The target is MqsR, the toxin of a Halanaerobium toxin-antitoxin system.

Target sequence: MASANKLEINNFLSRMREVIGKINGFHFVDREKNLNSLYKHGLKIDIAKFYIETLEVKDYWKGPEPDDKEFNNYDWWFFAREINTALGNTLFYIKLRIETRGREQVICLSFHEADYPIDFPYK

Starting minibinder sequence: QIKKAEDMSDADLKELFNKYARSRGGNSKGNFSAGDEADWEYFLEVFKIASKDDRRIFVEYMVSMIQ

Predicted starting complex, target first:
């Protein structure tokens, strides 16, 4: 099931932390599902960024997977972690990509409640 | 004896938080602003609701990022 080994995941997480920490190094996609989940749980992007920056290998689900809908050949990486909020302990699905074309950015496409249980290869 | 990194007083946590925010630089989206009371109050609210493990992770991360 796992597409990456622990070394590859740690390398991605290290690189991700390096990029996301730069000024303008983070793009949180403001799609409705993301914003609704943050609002529902009393979370702001500042805290979502904190939870992204502190991901560990145990939070890895799957990837890298290429985005066949784009010509840039950037890979998506998929994580999830439980977050305790005012509404209780909730599993959040987190989908990330590092883009290096132009300004380096970490793109967070998904940060919302998971719709399905997730099997963590390295938990 | 088990010592918990998250046994910090609110005042100690505030000092760490502001040092961390200062080390991250400017007021970009998703960055907390050092010395901003609204940012601190929000972070503290979230921190106190967070699990014990996440509170420890947050403190350790902030310590690691301070220069």
């Amino acid at each position: 099931m796992a597409s990456a080994n622990k070394l590859e995941i740690n390398n991605f997480l290290s690189r991700m932390r390096e990029v996301i920490g730069k000024i303008n190094g983070f793009h949180f996609v403001d799609r409705e599902k993301n914003l609704n989940s943050l609002y529902k749980h009393g979370l702001k992007i500042d805290i979502a960024k904190f939870y992204i920056e502190t991901l560990e290998v145990k939070d890895y689900w799957k990837g890298p997977e290429p985005d066949d809908k784009e010509f840039n050949n950037y890979d998506w990486w998929f994580f999830a972690r439980e977050i305790n909020t005012a509404l209780g302990n909730t599993l959040f699905y987190i989908k990330l990509r590092i883009e290096t074309r132009g300004r380096e950015q970490v793109i967070c496409l998904s940060f919302h409640e998971a719709d399905y249980p997730i099997d963590f290869p390295y938990k | 004896q088990i010592k918990k990194a998250e046994d910090m007083s609110d005042a100690d946590l505030k000092e760490l938080f502001n040092k961390y925010a200062r080390s991250r630089g400017g007021n970009s989206k998703g960055n907390f602003s050092a010395g901003d009371e609204a940012d601190w109050e929000y972070f503290l609210e979230v921190f106190k609701i967070a699990s014990k493990d996440d509170r420890r992770i947050f403190v350790e991360y902030m310590v690691s990022m301070i220069q």

Every structure and binding outcome here is a computational prediction, with nothing measured.

What happens when the first round changes binder methionine 62, which rests against target Phe50, to glutamate?

Prediction: Computed binding goes down sharply, and the starting design remains the parent, the best so far. The variant cannot be placed reliably on the target, probably because a charge is costly to bury against an aromatic ring.

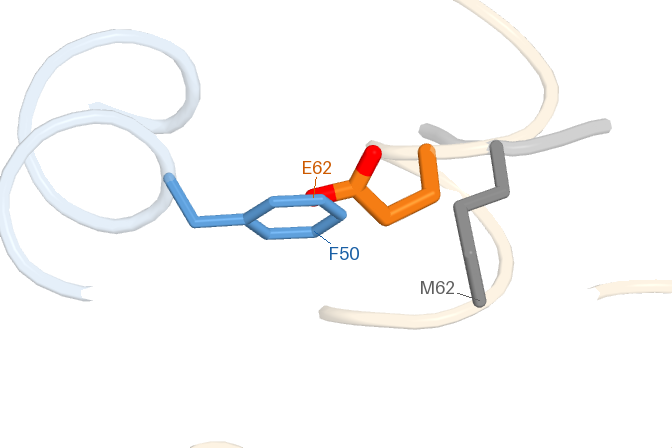
Methionine 62 to glutamate near target Phe50, overlaid on the parent's pose, with the old side chain gray, the new orange and the target blue. In every panel, a dashed line is a polar contact in that particular model; the text goes by what most predictions agree on, which may be fewer bonds.

Lys29, in a binder loop, only grazes target Phe26, Ile45 and Lys49. What comes of changing lysine 29 to glutamine?

Prediction: The variant outperforms in silico and becomes the parent. Gln29 lies against target Phe28 and Ile45, hydrogen-bonds to the Phe28 backbone, and bonds to Lys49 through its own backbone. The loop seems better seated.

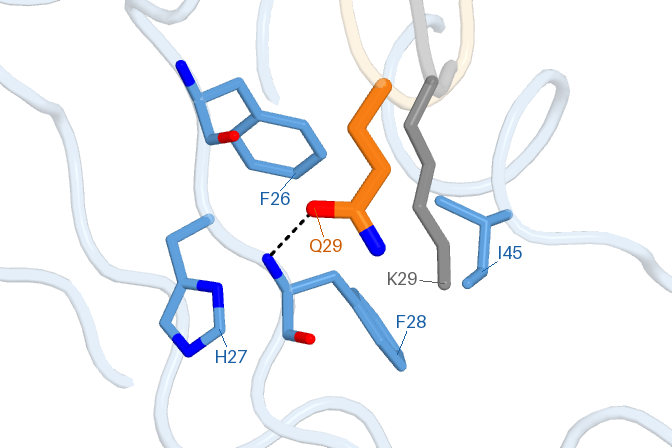
Lysine 29 to glutamine, with target Phe26, Phe28 and Ile45.

On the binder's third helix, Tyr61 touches target Phe50, Glu53 and Thr54. How does tyrosine 61 to asparagine fare?

Prediction: It underperforms badly in silico. Asn61 hydrogen-bonds to target Glu53 and still touches Thr54 but misses Phe50, suggesting that a polar bond cannot replace the ring's packing.

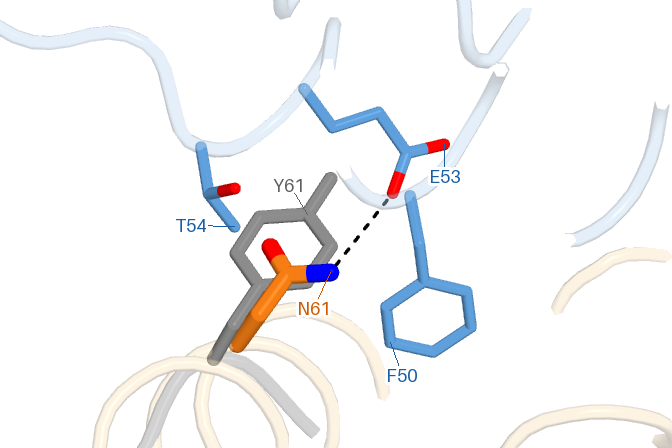
Tyrosine 61 to asparagine, with target Phe50, Glu53 and Thr54.

Binder Gln29 engages target Phe28, Ile45 and Lys49. What about glutamine 29 to phenylalanine?

Prediction: Computed binding is about level, so glutamine stays. Phe29 gives up target Phe28 for Phe26 while keeping Ile45 and Lys49. New packing may offset the lost hydrogen bond.

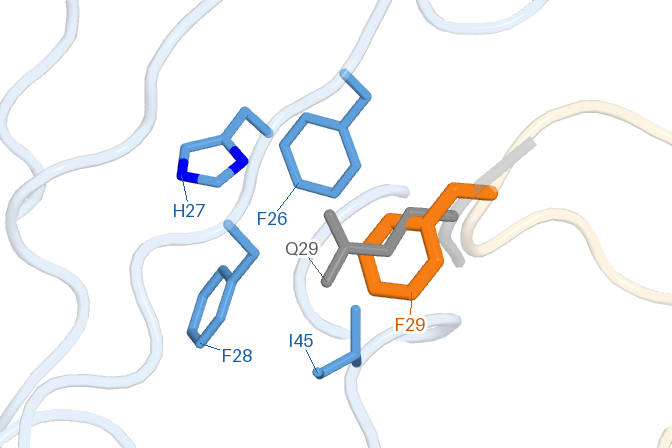
Glutamine 29 to phenylalanine, with target Phe26, Phe28 and Ile45.

Phe58, on the binder's third helix, sits against target Phe50 and Tyr51. What does phenylalanine 58 to asparagine do?

Prediction: The change is predicted to impair binding severely, leaving no dependable bound arrangement. A small polar amide is probably a poor partner for two aromatic rings.

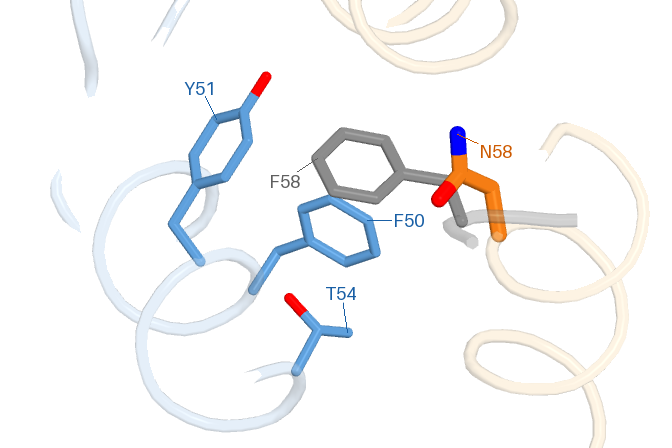
Phenylalanine 58 to asparagine, with target Phe50, Tyr51 and Thr54.

In the binder's loop, Phe32 covers target Asp46, Ile47 and Phe50. What follows from phenylalanine 32 to arginine?

Prediction: Computed binding drops steeply. Arg32 finds no lasting partner, and binder Gln29 loses its bonds to target Phe28 and Lys49. The ring likely anchors the loop.

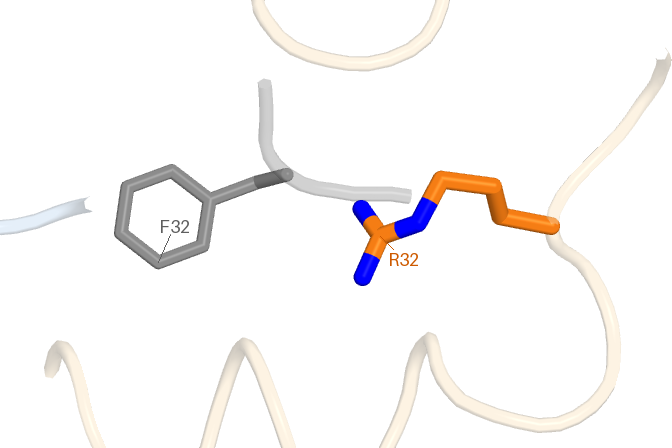
Phenylalanine 32 to arginine, with the parent overlaid on the new pose and no target residue near enough to draw.

This round combines glutamine 29 to tryptophan, glycine 30 to asparagine, tyrosine 42 to glutamine and phenylalanine 58 to tyrosine. The first two sit by target Ile45 and Lys49, the third spans Leu43, Lys44, Asp46 and Ile47, and the fourth meets Phe50 and Tyr51. What results?

Prediction: The combination greatly underperforms in silico. Its placement on the target is uncertain, and no single change can be blamed.

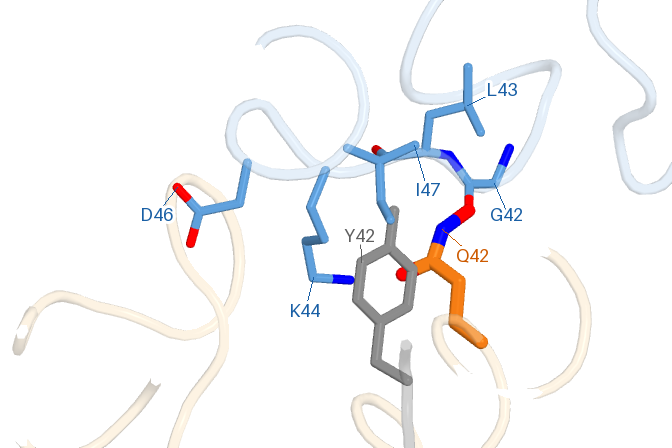
Tyrosine 42 to glutamine, with target Leu43, Lys44, Asp46 and Ile47.

Binder Gly30 just brushes target Ile45, Asp46 and Lys49. What does glycine 30 to arginine bring?

Prediction: Computed binding goes down. Arg30 reaches target Phe26 and Ile45, but binder Gln29 loses its hold on target Phe28. The added bulk may displace the loop.

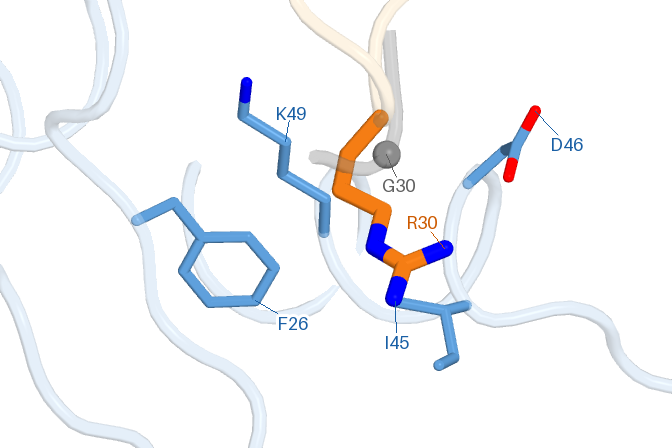
Glycine 30 to arginine, with target Phe26, Ile45, Asp46 and Lys49.

From the binder's second helix, Phe43 contacts target Phe50. How does phenylalanine 43 to methionine compare?

Prediction: It is predicted to impair binding. Met43 still touches target Phe50, though binder Tyr42 slips off target Asp46. A flexible chain may fill this space less well than a ring.

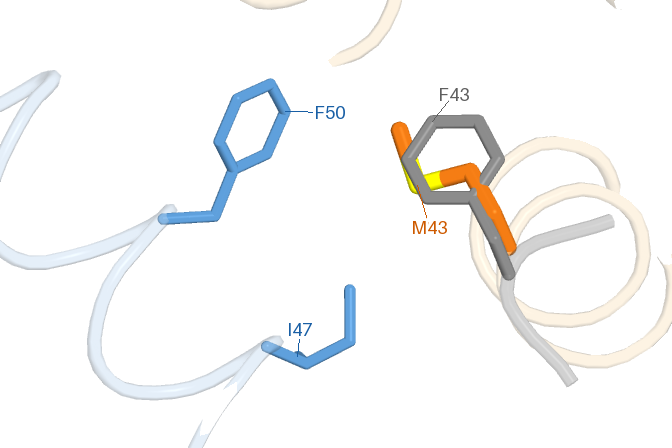
Phenylalanine 43 to methionine, with target Ile47 and Phe50.

Binder Tyr20 and Arg24 both bond to target Glu53, while binder Tyr42 bonds to the target's Lys44 backbone and binder Phe58 meets target Phe50 and Tyr51. What if tyrosine 20 to glutamine, arginine 24 to methionine, tyrosine 42 to phenylalanine and phenylalanine 58 to leucine come together?

Prediction: Computed binding falls far below the parent's, and no trustworthy complex emerges. Losing polar bonds and aromatic packing together may be responsible, but the effects cannot be separated.

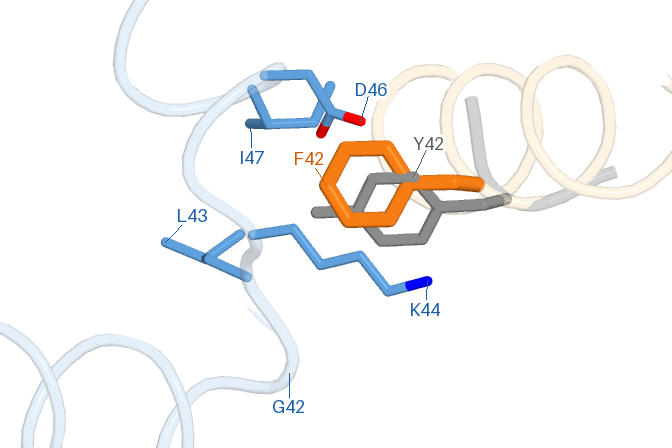
Tyrosine 42 to phenylalanine, overlaid on the parent's pose, with target Lys44, Asp46 and Ile47.

Binder Tyr42 lies across target Leu43, Lys44, Asp46 and Ile47. What does tyrosine 42 to aspartate do alone?

Prediction: It is predicted to improve binding and is carried forward. Asp42 forms a salt bridge with target Lys44, while binder Val46 and Ile57 gain contacts with target Tyr51 and Glu56, respectively. These gains apparently outweigh repulsion from target Asp46.

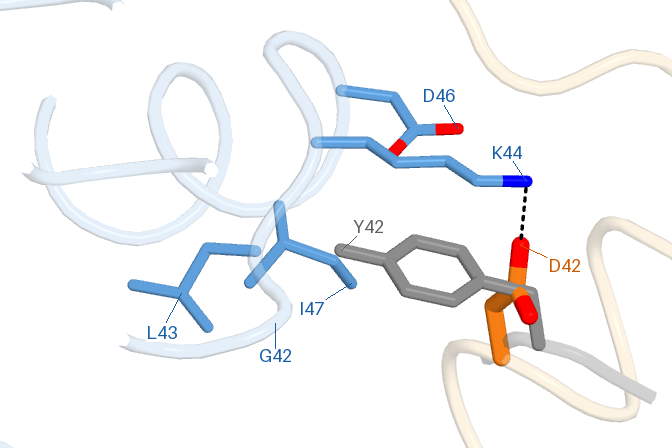
Tyrosine 42 to aspartate, with target Lys44, Asp46 and Ile47.

On the binder's third helix, Ile57 leans on target Thr54 and Glu56. What about isoleucine 57 to histidine?

Prediction: The two roughly tie in silico, and isoleucine stays. His57 keeps both contacts and hydrogen-bonds to the target's Thr54 backbone, perhaps merely replacing a bond to water.

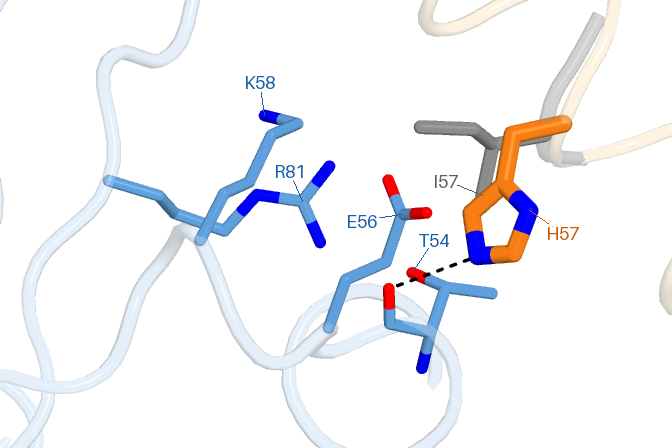
Isoleucine 57 to histidine, with target Thr54 and Glu56.

What comes of serine 9 to threonine, serine 23 to alanine, asparagine 31 to serine and aspartate 42 to arginine together? Neither original serine has a stable target contact, binder Asn31 bonds to target Lys49, and binder Asp42 pairs with target Lys44 near Asp46.

Prediction: Computed binding goes up, and all four changes enter the parent. Binder Thr9 and Ala23 make no lasting contact, and Ser31 keeps the bond to target Lys49. Binder Arg42 lies along target Lys44 and Ile47 and forms a salt bridge with Asp46. Turning repulsion into attraction plausibly helps, though this round does not isolate it.

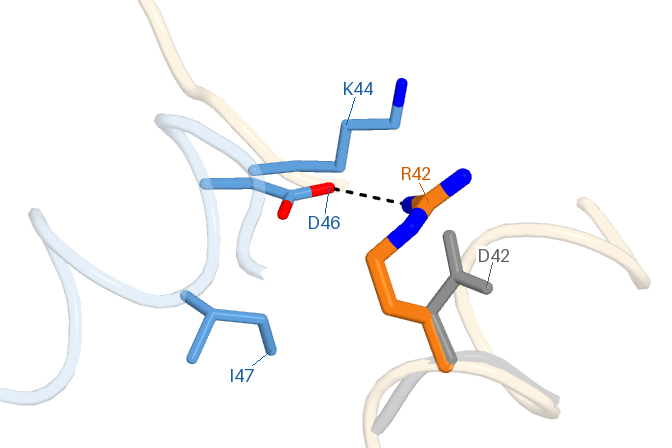
Aspartate 42 to arginine, with target Lys44, Asp46 and Ile47.

Binder Asp39, on the second helix, sits near the like-charged target Asp46. What does aspartate 39 to asparagine do?

Prediction: Computed binding hardly moves, so the parent stands. Asn39 only skims target Asp46, suggesting that the repulsion costs little.

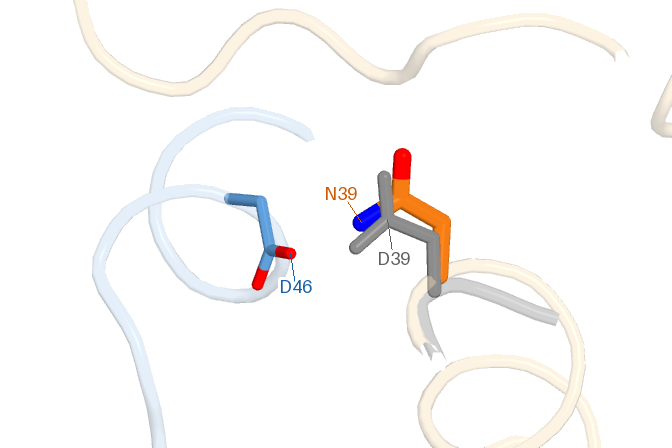
Aspartate 39 to asparagine, with target Asp46.

Binder Gln29 still holds target Phe28, Ile45 and Lys49. How does glutamine 29 to arginine fare?

Prediction: It about matches the parent in silico and is not kept. Arg29 retains the target's Phe28 backbone bond and Ile45 contact, adding a salt bridge to Asp30. Lost contacts, including the bond to target Lys49, may cancel that gain.

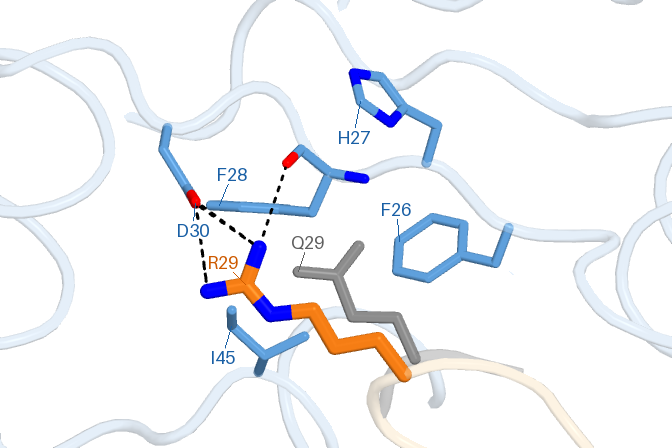
Glutamine 29 to arginine, with target Phe28, Asp30 and Ile45.

On the binder's first helix, Arg24 now hydrogen-bonds to the backbone of target Arg17. What follows from arginine 24 to glutamine?

Prediction: Predicted binding is essentially unchanged, and arginine stays. Gln24 scarcely reaches target Gly21 and Glu53, so the backbone bond seems dispensable.

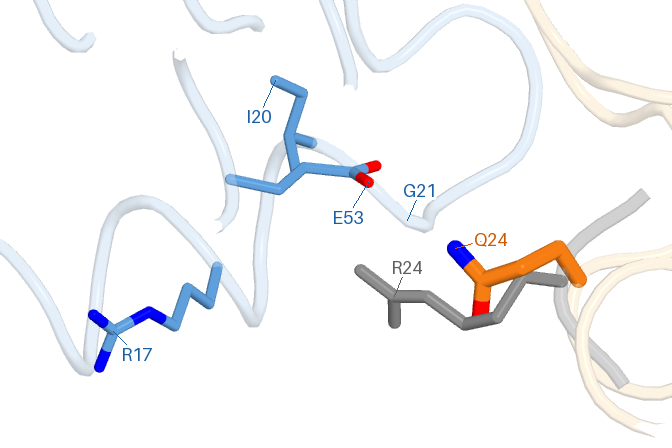
Arginine 24 to glutamine, with target Arg17, Gly21 and Glu53.

Binder Phe58 now touches target Phe50, Tyr51 and Thr54. What does phenylalanine 58 to tyrosine do by itself?

Prediction: Computed binding holds steady, and the parent is retained. Tyr58 preserves that packing and adds a hydrogen bond to target Arg81. The ring appears to be what matters.

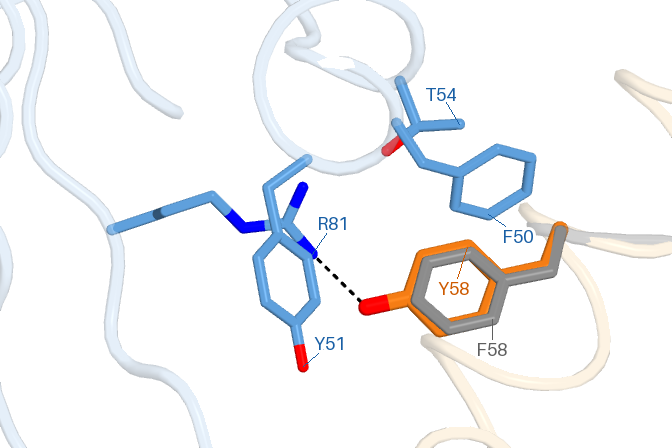
Phenylalanine 58 to tyrosine, with target Phe50, Tyr51, Thr54 and Arg81.

Binder Arg42 pairs with target Asp46 and rests on Lys44 and Ile47. What about arginine 42 to lysine?

Prediction: Neither clearly outperforms in silico, so arginine remains. Lys42 keeps the salt bridge and packing, suggesting that either long, positive side chain serves.

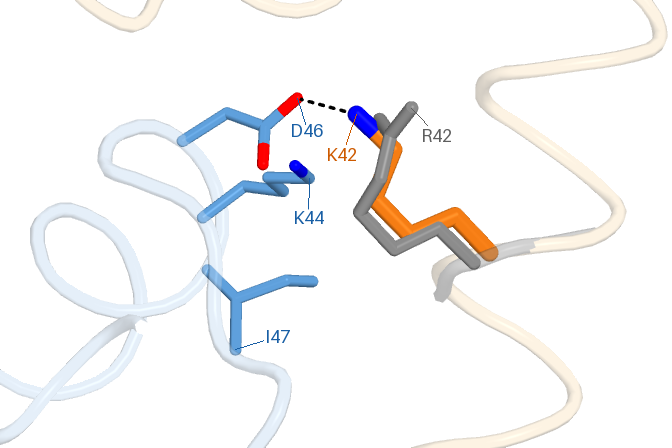
Arginine 42 to lysine, with target Lys44, Asp46 and Ile47.

Take arginine 24 to phenylalanine, alanine 50 to serine, isoleucine 57 to valine and phenylalanine 58 to threonine. In order, the old binder residues bond to target Arg17, graze Asn84, touch Thr54 and Glu56, and cover Phe50, Tyr51 and Thr54. How does this set fare?

Prediction: It is predicted to impair binding greatly. Binder Phe24 meets target Gly21, binder Ser50 makes only glancing contacts, and Val57 keeps its partners. Binder Thr58 retains only target Phe50. Losing that ring is a likely cause, though the other changes may contribute.

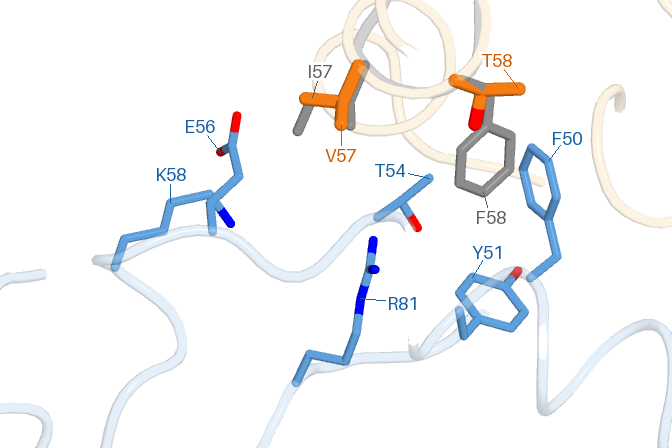
Isoleucine 57 to valine and phenylalanine 58 to threonine, with target Phe50, Tyr51, Thr54 and Glu56.

The best design carries Thr9, Ala23, Gln29, Ser31 and Arg42. It far outperforms the start in silico, with a confidently predicted interface.

Final sequence: QIKKAEDMTDADLKELFNKYARARGGNSQGSFSAGDEADWERFLEVFKIASKDDRRIFVEYMVSMIQ

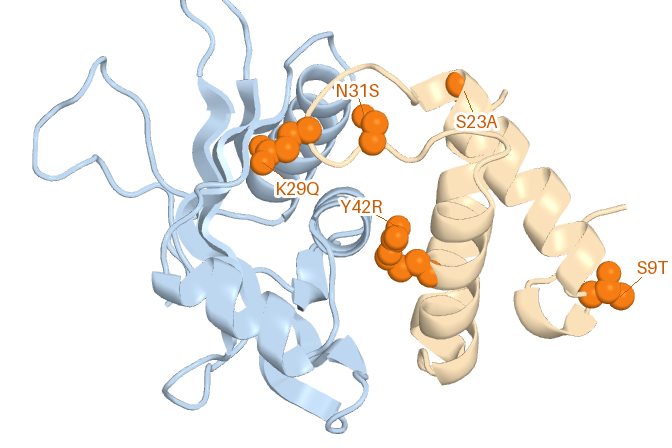
The final complex, with the target pale blue, the binder pale orange and side chains that differ from the start as orange spheres.

The predictions favor a nonpolar, largely aromatic cover over target Ile47, Phe50 and Tyr51: rings at binder positions 32, 43, 58 and 61, with methionine at 62. At its edge, they favor arginine or lysine at binder position 42, facing target Asp46, and a loop with glycine at 30 and glutamine, phenylalanine or arginine at 29, against target Ile45. Binder Tyr20, Asn27, Ile49 and Asp54 supply further modelled polar bonds, though none is tested alone.

They disfavor charged or small polar side chains around target Phe50, and arginine's bulk at binder position 30. An extra hydrogen bond or salt bridge at the rim does not by itself ensure better computed binding.